Mutating an antibody Fv against a bacterial HTH merR-type domain-containing protein

The target is a bacterial HTH merR-type domain-containing protein: MKIDLENSNRLYYSIKEVATHFGVNESLLRFWETEFNIINPRKTDGGARQYTKKNIEDIAVVYHLVKEKGLTLEGARQTLKQRKDEETRKVQVIQKLEQIKKELEDLEREFDSSFD

The starting Fv, with each chain numbered sequentially: VH: EVQLQQSGAELVKAGASVKLSCPASGLDFANYNMHWVKQRPEQGLEWIGRIFPSFRSTKFDPKFQGKATITADTSSNTAYLQLSSLTSEDTAVYYCARDDDEGNYYWGQGTTLTVSS VL: DIQMTQSSSSFSVSLGDRVTITCKATEDIDNELAWYQQKPGSAPRLLISGASTLQTGVPSRFSGSGSGKDYTLSITSLQTEDVATYYCQQDKGGTLTFGGGTKLEIK

Modelled complex:
Amino acid sequence: MKIDLENSNRLYYSIKEVATHFGVNESLLRFWETEFNIINPRKTDGGARQYTKKNIEDIAVVYHLVKEKGLTLEGARQTLKQRKDEETRKVQVIQKLEQIKKELEDLEREFDSSFD
Amino acid sequence: EVQLQQSGAELVKAGASVKLSCPASGLDFANYNMHWVKQRPEQGLEWIGRIFPSFRSTKFDPKFQGKATITADTSSNTAYLQLSSLTSEDTAVYYCARDDDEGNYYWGQGTTLTVSS
Amino acid sequence: DIQMTQSSSSFSVSLGDRVTITCKATEDIDNELAWYQQKPGSAPRLLISGASTLQTGVPSRFSGSGSGKDYTLSITSLQTEDVATYYCQQDKGGTLTFGGGTKLEIK
């Protein structure tokens, strides 16, 4: 289930919700936390991670660099260090456009199933 | 279910190298950490290092850098620990351990390595 | 580079005793701490994760507590099957560090 960051009033998300949002395992999110300084969610007294919208946006940048652009971990770290603000804005714009595209595809699919 | 079936006991001469294996059964071997842990006779547990197989990303305790190499083969779902320039200090039981989504660990049964002179 | 120190290497105990084992980290580990039981010839068995979460199949006489740098494993009403060596382990930052272990012995 994708998280709607633009329209959510929620302060915190669980690791399971974030993993589902990106279509990845929770173990991968924990691994990226150890590999990328920008990913630093808060933890409850029991050790459960609490992800903010900012945390999810930072993970989205890492996801883009590693999964979509295919950079190595070190390549992604270098890009983040040198081009942080520019890459963050680019990913945010792309995610917004993908959300809009998906909403249009869902509407189109609903119309298609109505004519079947 | 996750099961780790470590290779059998090894007897190896000092100065040689050895490669221990940890075949894993279960889903998604590539996206979970695999750790290696050493335990000398009547001694405590020492973390050697870990690998995240899909990225081939390793990390080691400084004491084992230069001694240990950790690799993984995602086609056979097997992690490996190679130890070089063996000495009597390397005589130990070696465990592999895999994390899960809950932050728990599944342990293999251990492989006994004996280094003879 | 987080180090874990267990306060005692061994305890002489009697059946039915309340036993408390402490573990201290050199840095705040945010409750990313586990407790293990190990008997001779066997791999470690996970008892407690997240400092206080009791694992399935572990008797309720075991409990974990603590925060920050200081953590405790408690065993109430010690049983014969509890004679073992106990280890704490931290996993903050993707590295594992173990305490030196505490061996329980029946006097």
């Amino acid at each position: 289930m994708k998280i709607d960051l633009e329209n959510s009033n929620r302060l915190y998300y669980s690791i399971k919700e974030v993993a589902t949002h990106f279509g990845v395992n929770e173990s991968l999110l924990r691994f990226w936390e150890t590999e990328f300084n920008i990913i630093n969610p808060r933890k409850t007294d029991g050790g459960a991670r609490q992800y903010t919208k900012k945390n999810i946006e930072d993970i989205a940048v890492v996801y883009h660099l590693v999964k979509e652009k295919g950079l190595t971990l070190e390549g992604a770290r270098q890009t983040l260090k040198q081009r942080k603000d520019e890459e963050t804005r680019k990913v945010q714009v792309i995610q917004k456009l993908e959300q809009i595209k998906k909403e249009l595809e869902d509407l189109e699919r609903e119309f298609d199933s109505s004519f079947d | 279910e996750v099961q780790l079936q470590q290779s059998g006991a090894e007897l190896v001469k000092a100065g040689a190298s050895v490669k221990l294996s940890c075949p894993a059964s279960g889903l998604d071997f590539a996206n979970y950490n695999m750790h290696w842990v050493k335990q000398r006779p009547e001694q405590g547990l020492e973390w050697i290092g870990r690998i995240f197989p899909s990225f081939r990303s390793t990390k080691f305790d400084p004491k084992f850098q230069g001694k240990a190499t950790i690799t993984a083969d995602t086609s056979s779902n097997t992690a490996y620990l190679q130890l070089s320039s063996l000495t009597s200090e390397d005589t130990a039981v070696y465990y592999c351990a895999r994390d899960d989504d809950e932050g728990n660990y599944y342990w293999g049964q251990g492989t006994t390595l004996t280094v003879s002179s | 580079d987080i180090q874990m120190t267990q306060s005692s290497s061994s305890f002489s105990v009697s059946l039915g005793d309340r036993v408390t084992i402490t573990c201290k980290a050199t840095e705040d580990i945010d409750n990313e701490l586990a407790w293990y039981q190990q008997k001779p010839g066997s791999a470690p068995r996970l008892l407690i994760s997240g400092a206080s979460t009791l694992q399935t199949g572990v008797p309720s006489r075991f409990s974990g507590s603590g925060s920050g740098k200081d953590y405790t494993l408690s065993i109430t009403s010690l049983q014969t099957e509890d004679v073992a060596t106990y280890y704490c382990q931290q996993d903050k930052g993707g590295t594992l560090t173990f305490g030196g272990g505490t061996k329980l012995e029946i006097k």

All structures and binding effects here are computed by a model, not measured.

1. Heavy F55→W + heavy S57→R is predicted to diminish binding. In the parent's CDR-H2, F55 nestles against target L28, F31, W32, V66 and L73, while S57 lies against target F31. The mutant cannot be placed reliably on the target. Both new side chains are larger, so crowding is plausible, but neither can be singled out. The starting design remains the parent.

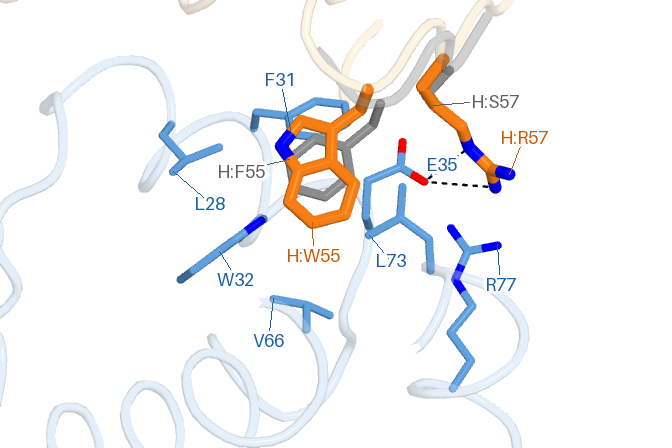
Heavy F55→W + heavy S57→R near target L28, F31, W32, E35, V66 and L73, with old side chains gray, new ones orange and target residues blue. Each close-up shows one of several predicted models, with close polar atoms joined by dashes; some don't hold up in repeat predictions, and the text doesn't count them.

2. Light D30→S scores level with the parent. Aspartate and serine alike only graze target K43 and G47 from this CDR-L1 position, which suggests that the charge contributes little. Elsewhere, heavy D101 loses its backbone hydrogen bond to target R30. The mutation is not kept.

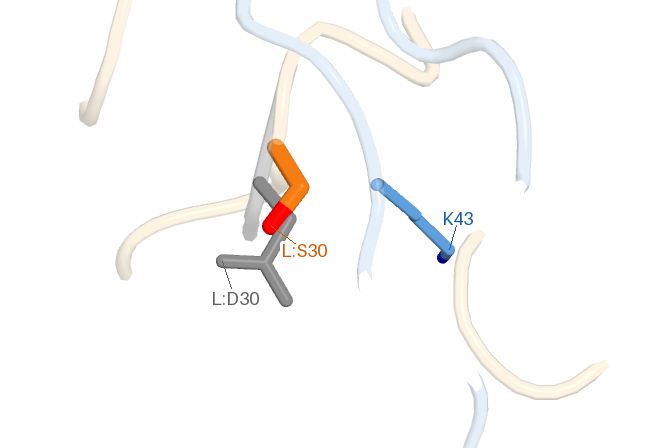
Light D30→S beside target K43.

3. Heavy S57→A + light E32→D is computed to be neutral. Alanine rests on target F31 as serine does, so the hydroxyl seems dispensable. Light E32 forms salt bridges with target K43 and R49 but sits near the like-charged target E33. The shorter aspartate keeps only the K43 bridge, and heavy D99 gains a hydrogen bond to target S27. Gains and losses may cancel, and the parent stays.

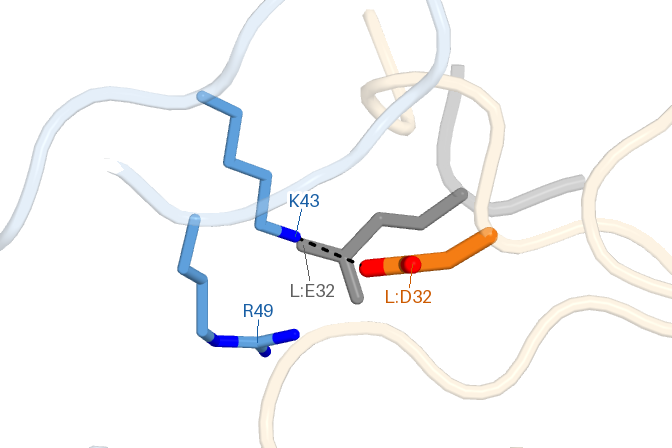
Light E32→D with target K43 and R49.

4. Heavy N33→Q is predicted to boost binding. The CDR-H1 residue itself does little directly: asparagine brushes target F31, and the longer glutamine brushes S27 as well. The larger change is in CDR-H3, where heavy D99 gains a hydrogen bond to target S27 and a salt bridge with target R30, while heavy D101 releases the S27 backbone. The benefit is probably indirect, through a better-placed D99. This mutant becomes the parent.

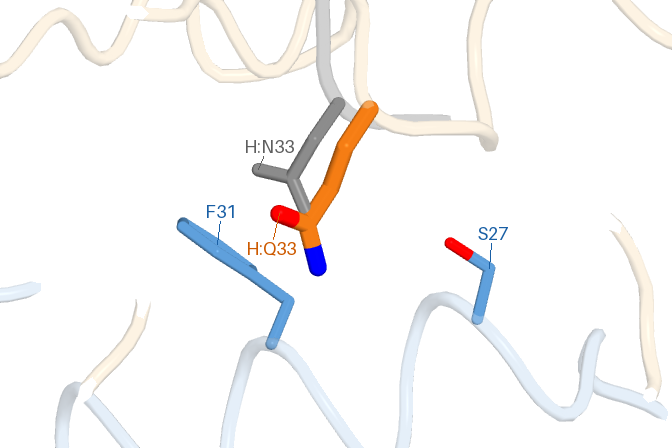
Heavy N33→Q with target S27 and F31.

5. Light E32→D + light K92→Y scores far below the parent. Beforehand, light E32 pairs with target K43 and R49, while light K92 in CDR-L3 has no lasting contact with the target. The mutant's placement is too uncertain to read new contacts. Since the aspartate is tolerated in mutant 3, suspicion falls on the tyrosine or the combination. Both mutations are dropped.

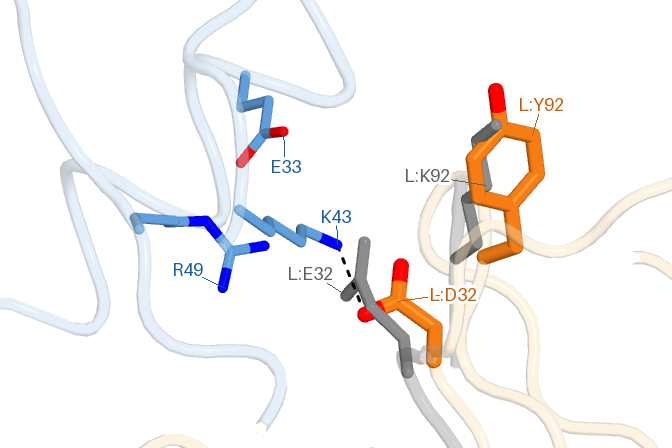
Light E32→D + light K92→Y with target E33, K43 and R49.

6. Heavy F52→R + heavy D99→G is computed to be strongly unfavorable. In the parent, heavy F52 lies against target L28 and F31, and heavy D99 engages target S27 and R30. No dependable arrangement emerges for the mutant. Arginine brings charge to a nonpolar patch, and glycine removes the carboxylate that pairs with R30, so either could be costly. The parent is retained.

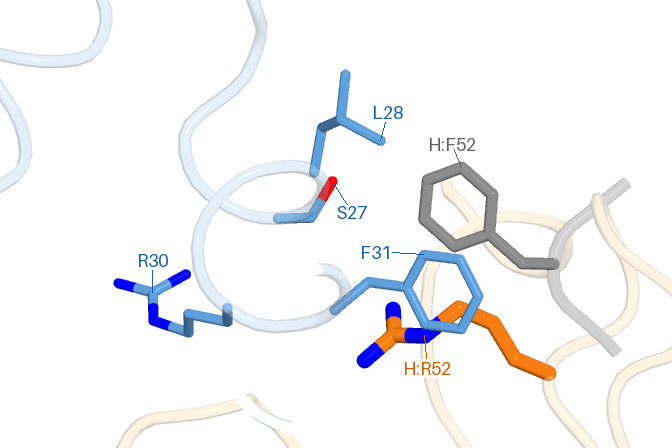
Heavy F52→R with target S27, L28, R30 and F31.

7. Heavy R50→H is predicted to diminish binding sharply. The CDR-H2 arginine leans on target F31 and forms a salt bridge with target E35. Histidine, shorter and mostly uncharged, loses the bridge and only skims F31, and heavy S57 slips off that ring too. Heavy K59 picks up E35 instead, but apparently cannot make up for the arginine's combination of charge and packing. Arginine stays.

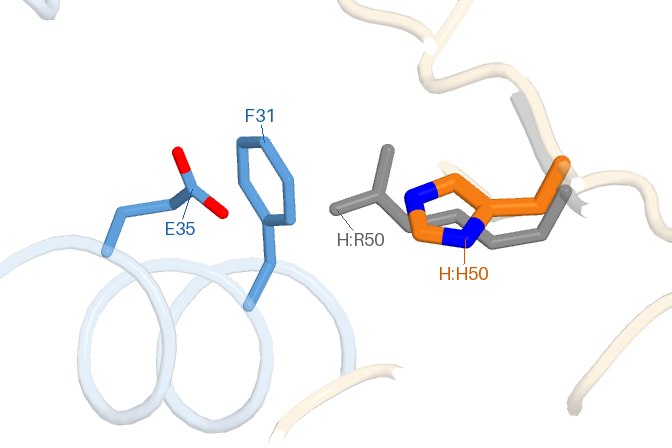
Heavy R50→H beside target F31 and E35.

8. Light E32→D on its own leaves predicted binding essentially unchanged. Aspartate keeps the salt bridge to target K43, but gives up the packing against that lysine and the bridge to target R49. Heavy D101 also stops resting on target E26. Withdrawing a negative charge from target E33 may offset these losses. The parent keeps glutamate.

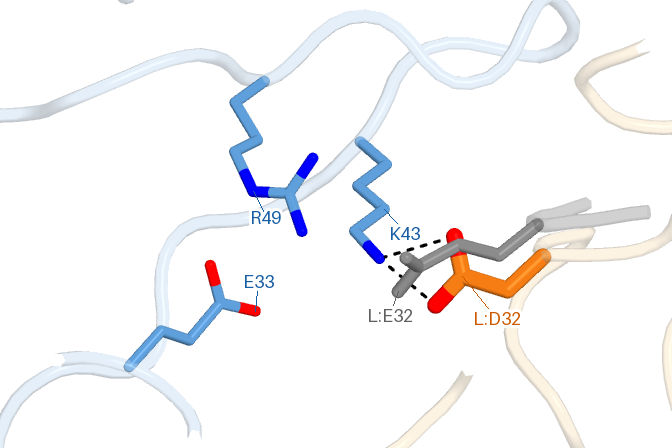
Light E32→D with target E33, K43 and R49.

9. Heavy S57→Y scores far below the parent. Serine fits against target F31, whereas the tyrosine mutant has no trustworthy position on the target. With alanine tolerated in mutant 3 and arginine part of the unfavorable mutant 1, the likely reading is that this site has room only for a small side chain. Serine is retained.

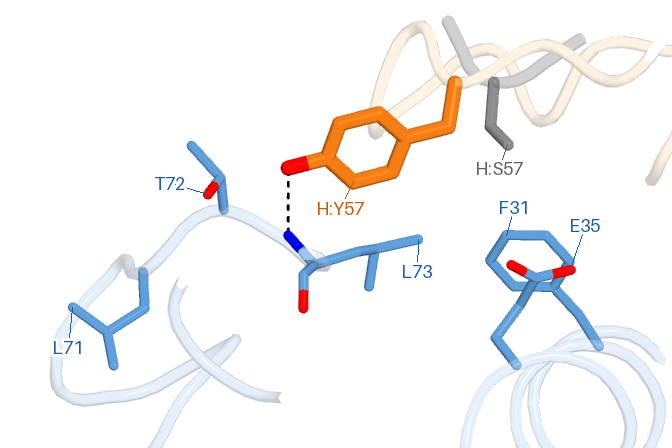
Heavy S57→Y with target F31, E35, L71, T72 and L73.

10. For heavy F55→N, the computed effect is highly unfavorable. Phenylalanine covers the hydrophobic patch of target L28, F31, W32, V66 and L73, and with asparagine the complex is no longer modelled with confidence. A small polar amide presumably cannot replace the nonpolar surface that the ring buries. The mutation is discarded.

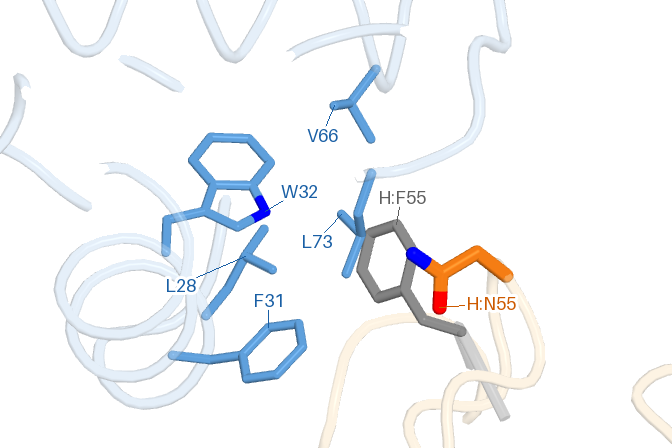
Heavy F55→N with target L28, F31, W32, V66 and L73.

11. Heavy R50→K + light G50→D scores below the parent. Lysine keeps the positive charge, yet loses the salt bridge to target E35 and most of the contact with target F31. Heavy Q33 settles against F31 as heavy S57 leaves it. In CDR-L2, glycine lightly meets target D45, G46 and G47, and aspartate only G46. The lost bridge echoes mutant 7, although a new acid near D45 could also contribute. Neither mutation is carried forward.

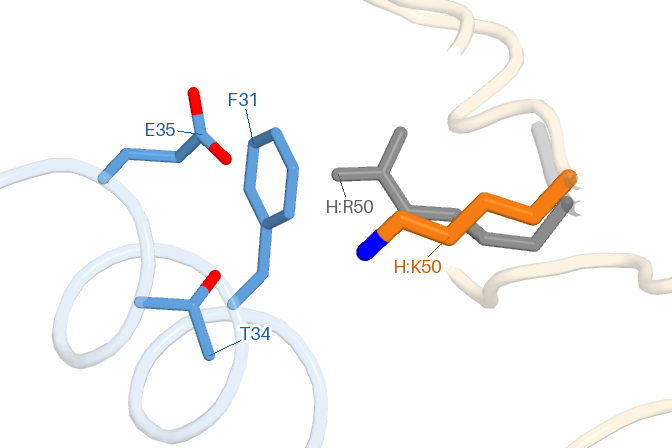
Heavy R50→K with target F31, T34 and E35.

12. Light D30→S + light N31→S is computed to be favorable. Where light D30 only grazes the target, S30 sits against target K43 and makes a backbone-to-backbone hydrogen bond with target G47. Light S31 preserves the hydrogen bond to the target D45 backbone and shifts its packing from D45 to G46. Smaller side chains seem to let CDR-L1 settle closer to this turn. Light D30→S alone is neutral on the earlier parent, so the gain may need S31 or the pair. This mutant becomes the parent.

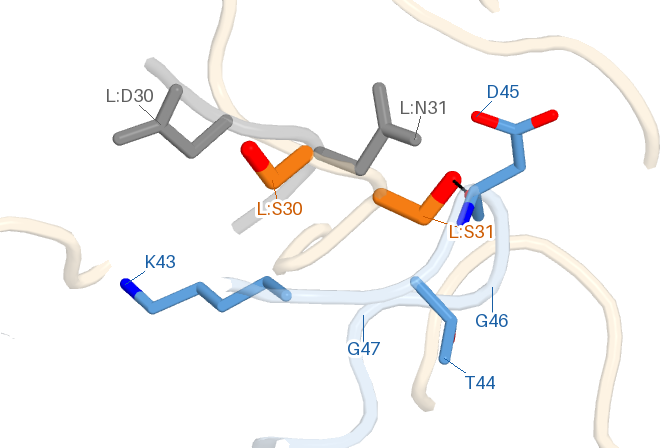
Light D30→S + light N31→S along target K43, T44, D45, G46 and G47.

13. Heavy E102→F is predicted to diminish binding. Both side chains make only glancing contact with target R30 from CDR-H3, so the contacts do not explain the drop. Losing a longer-range attraction between the acid and that arginine is one possibility. Glutamate stays.

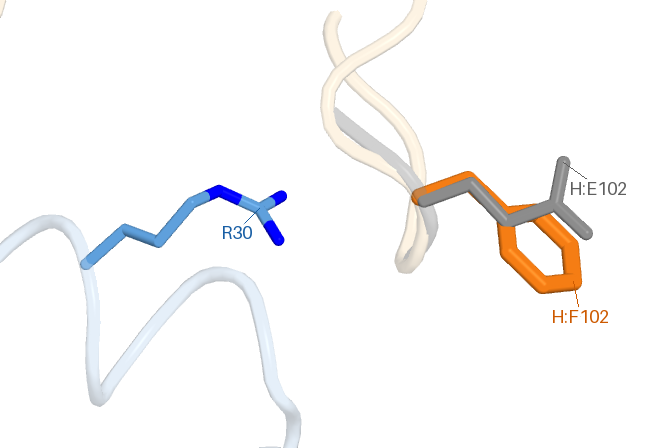
Heavy E102→F near target R30.

14. With light G93→Q, the mutant scores far below the parent. Glycine and glutamine each just reach target T34, and no change in contacts accounts for so large an effect. CDR-L3 may need glycine's small size or backbone freedom here. The parent is unchanged.

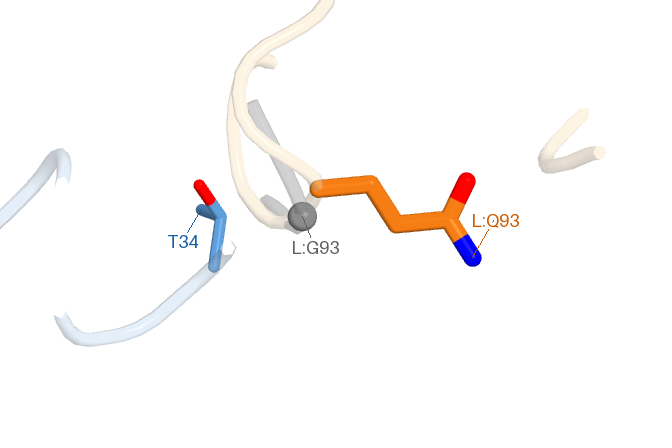
Light G93→Q near target T34.

15. Heavy F52→Y + heavy F55→W is predicted to diminish binding greatly. Tyrosine still lies on target L28 and F31. Tryptophan keeps target L28, F31, V66 and L73 but loses W32, and heavy D101 moves away from the like-charged target E26. These modest shifts hardly explain the size of the drop, though they hint at a patch sensitive to ring shape. Both mutants carrying heavy W55 fare poorly, but neither isolates it. The phenylalanines remain.

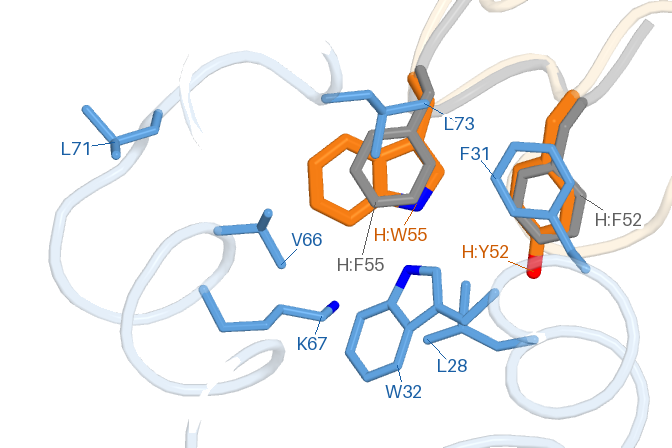
Heavy F52→Y + heavy F55→W with target L28, F31, W32, V66 and L73.

16. Heavy R50→D + heavy E102→P is computed to be very unfavorable. Aspartate loses the arginine's hold on target F31 and E35, and carries the same charge as E35. Proline only skims target E26 and R30, much as glutamate skims R30. Hydrogen bonds from heavy D99 to target S27 and from the heavy D101 backbone to target R30 also disappear. The charge reversal is a likely cause, but proline may distort CDR-H3 as well. Neither is kept.

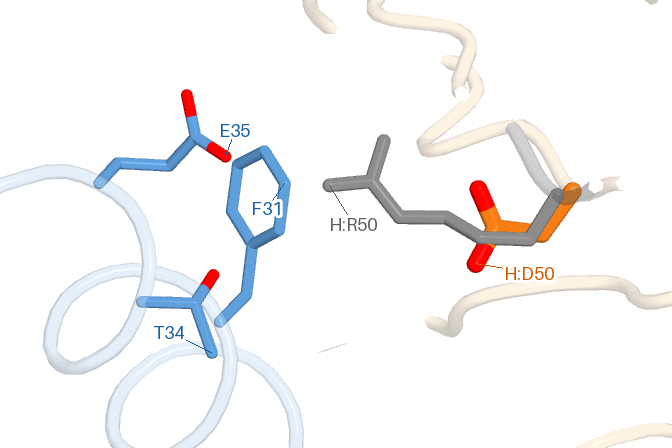
Heavy R50→D with target F31, T34 and E35.

The best design is mutant 12, carrying heavy N33→Q + light D30→S + light N31→S. It scores far above the starting Fv, and its interface is predicted with moderate confidence.

Its sequence is: VH: EVQLQQSGAELVKAGASVKLSCPASGLDFANYQMHWVKQRPEQGLEWIGRIFPSFRSTKFDPKFQGKATITADTSSNTAYLQLSSLTSEDTAVYYCARDDDEGNYYWGQGTTLTVSS VL: DIQMTQSSSSFSVSLGDRVTITCKATEDISSELAWYQQKPGSAPRLLISGASTLQTGVPSRFSGSGSGKDYTLSITSLQTEDVATYYCQQDKGGTLTFGGGTKLEIK

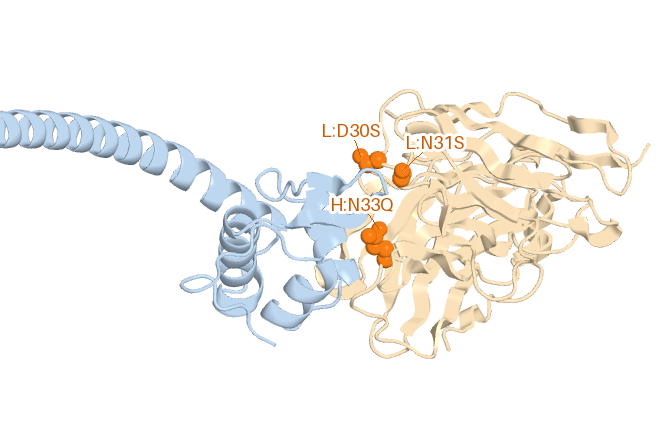
The final complex, with the target pale blue, the Fv pale orange and the side chains of heavy Q33, light S30 and light S31 as orange spheres.

Against this target, the predictions favor a hydrophobic center flanked by complementary charges. Heavy F55 covers target L28, F31, W32, V66 and L73, with heavy F52 alongside on L28 and F31, and a small serine or alanine at heavy 57. Heavy 50 does best as arginine, which both rests on target F31 and pairs with target E35.

Around that center, they favor acids facing the target's basic residues. Heavy D99 pairs with target R30, apparently helped by glutamine at heavy 33, and either glutamate or aspartate at light 32 serves target K43. Serines together at light 30 and 31 suit the target backbone from D45 to G47.

The changes to avoid for predicted binding are a small polar residue at heavy 55, bulk at heavy 57, enlarging heavy F52 and F55 together, and replacing heavy R50. Light G93 and heavy E102 are also best retained, even though they make little direct contact with the target.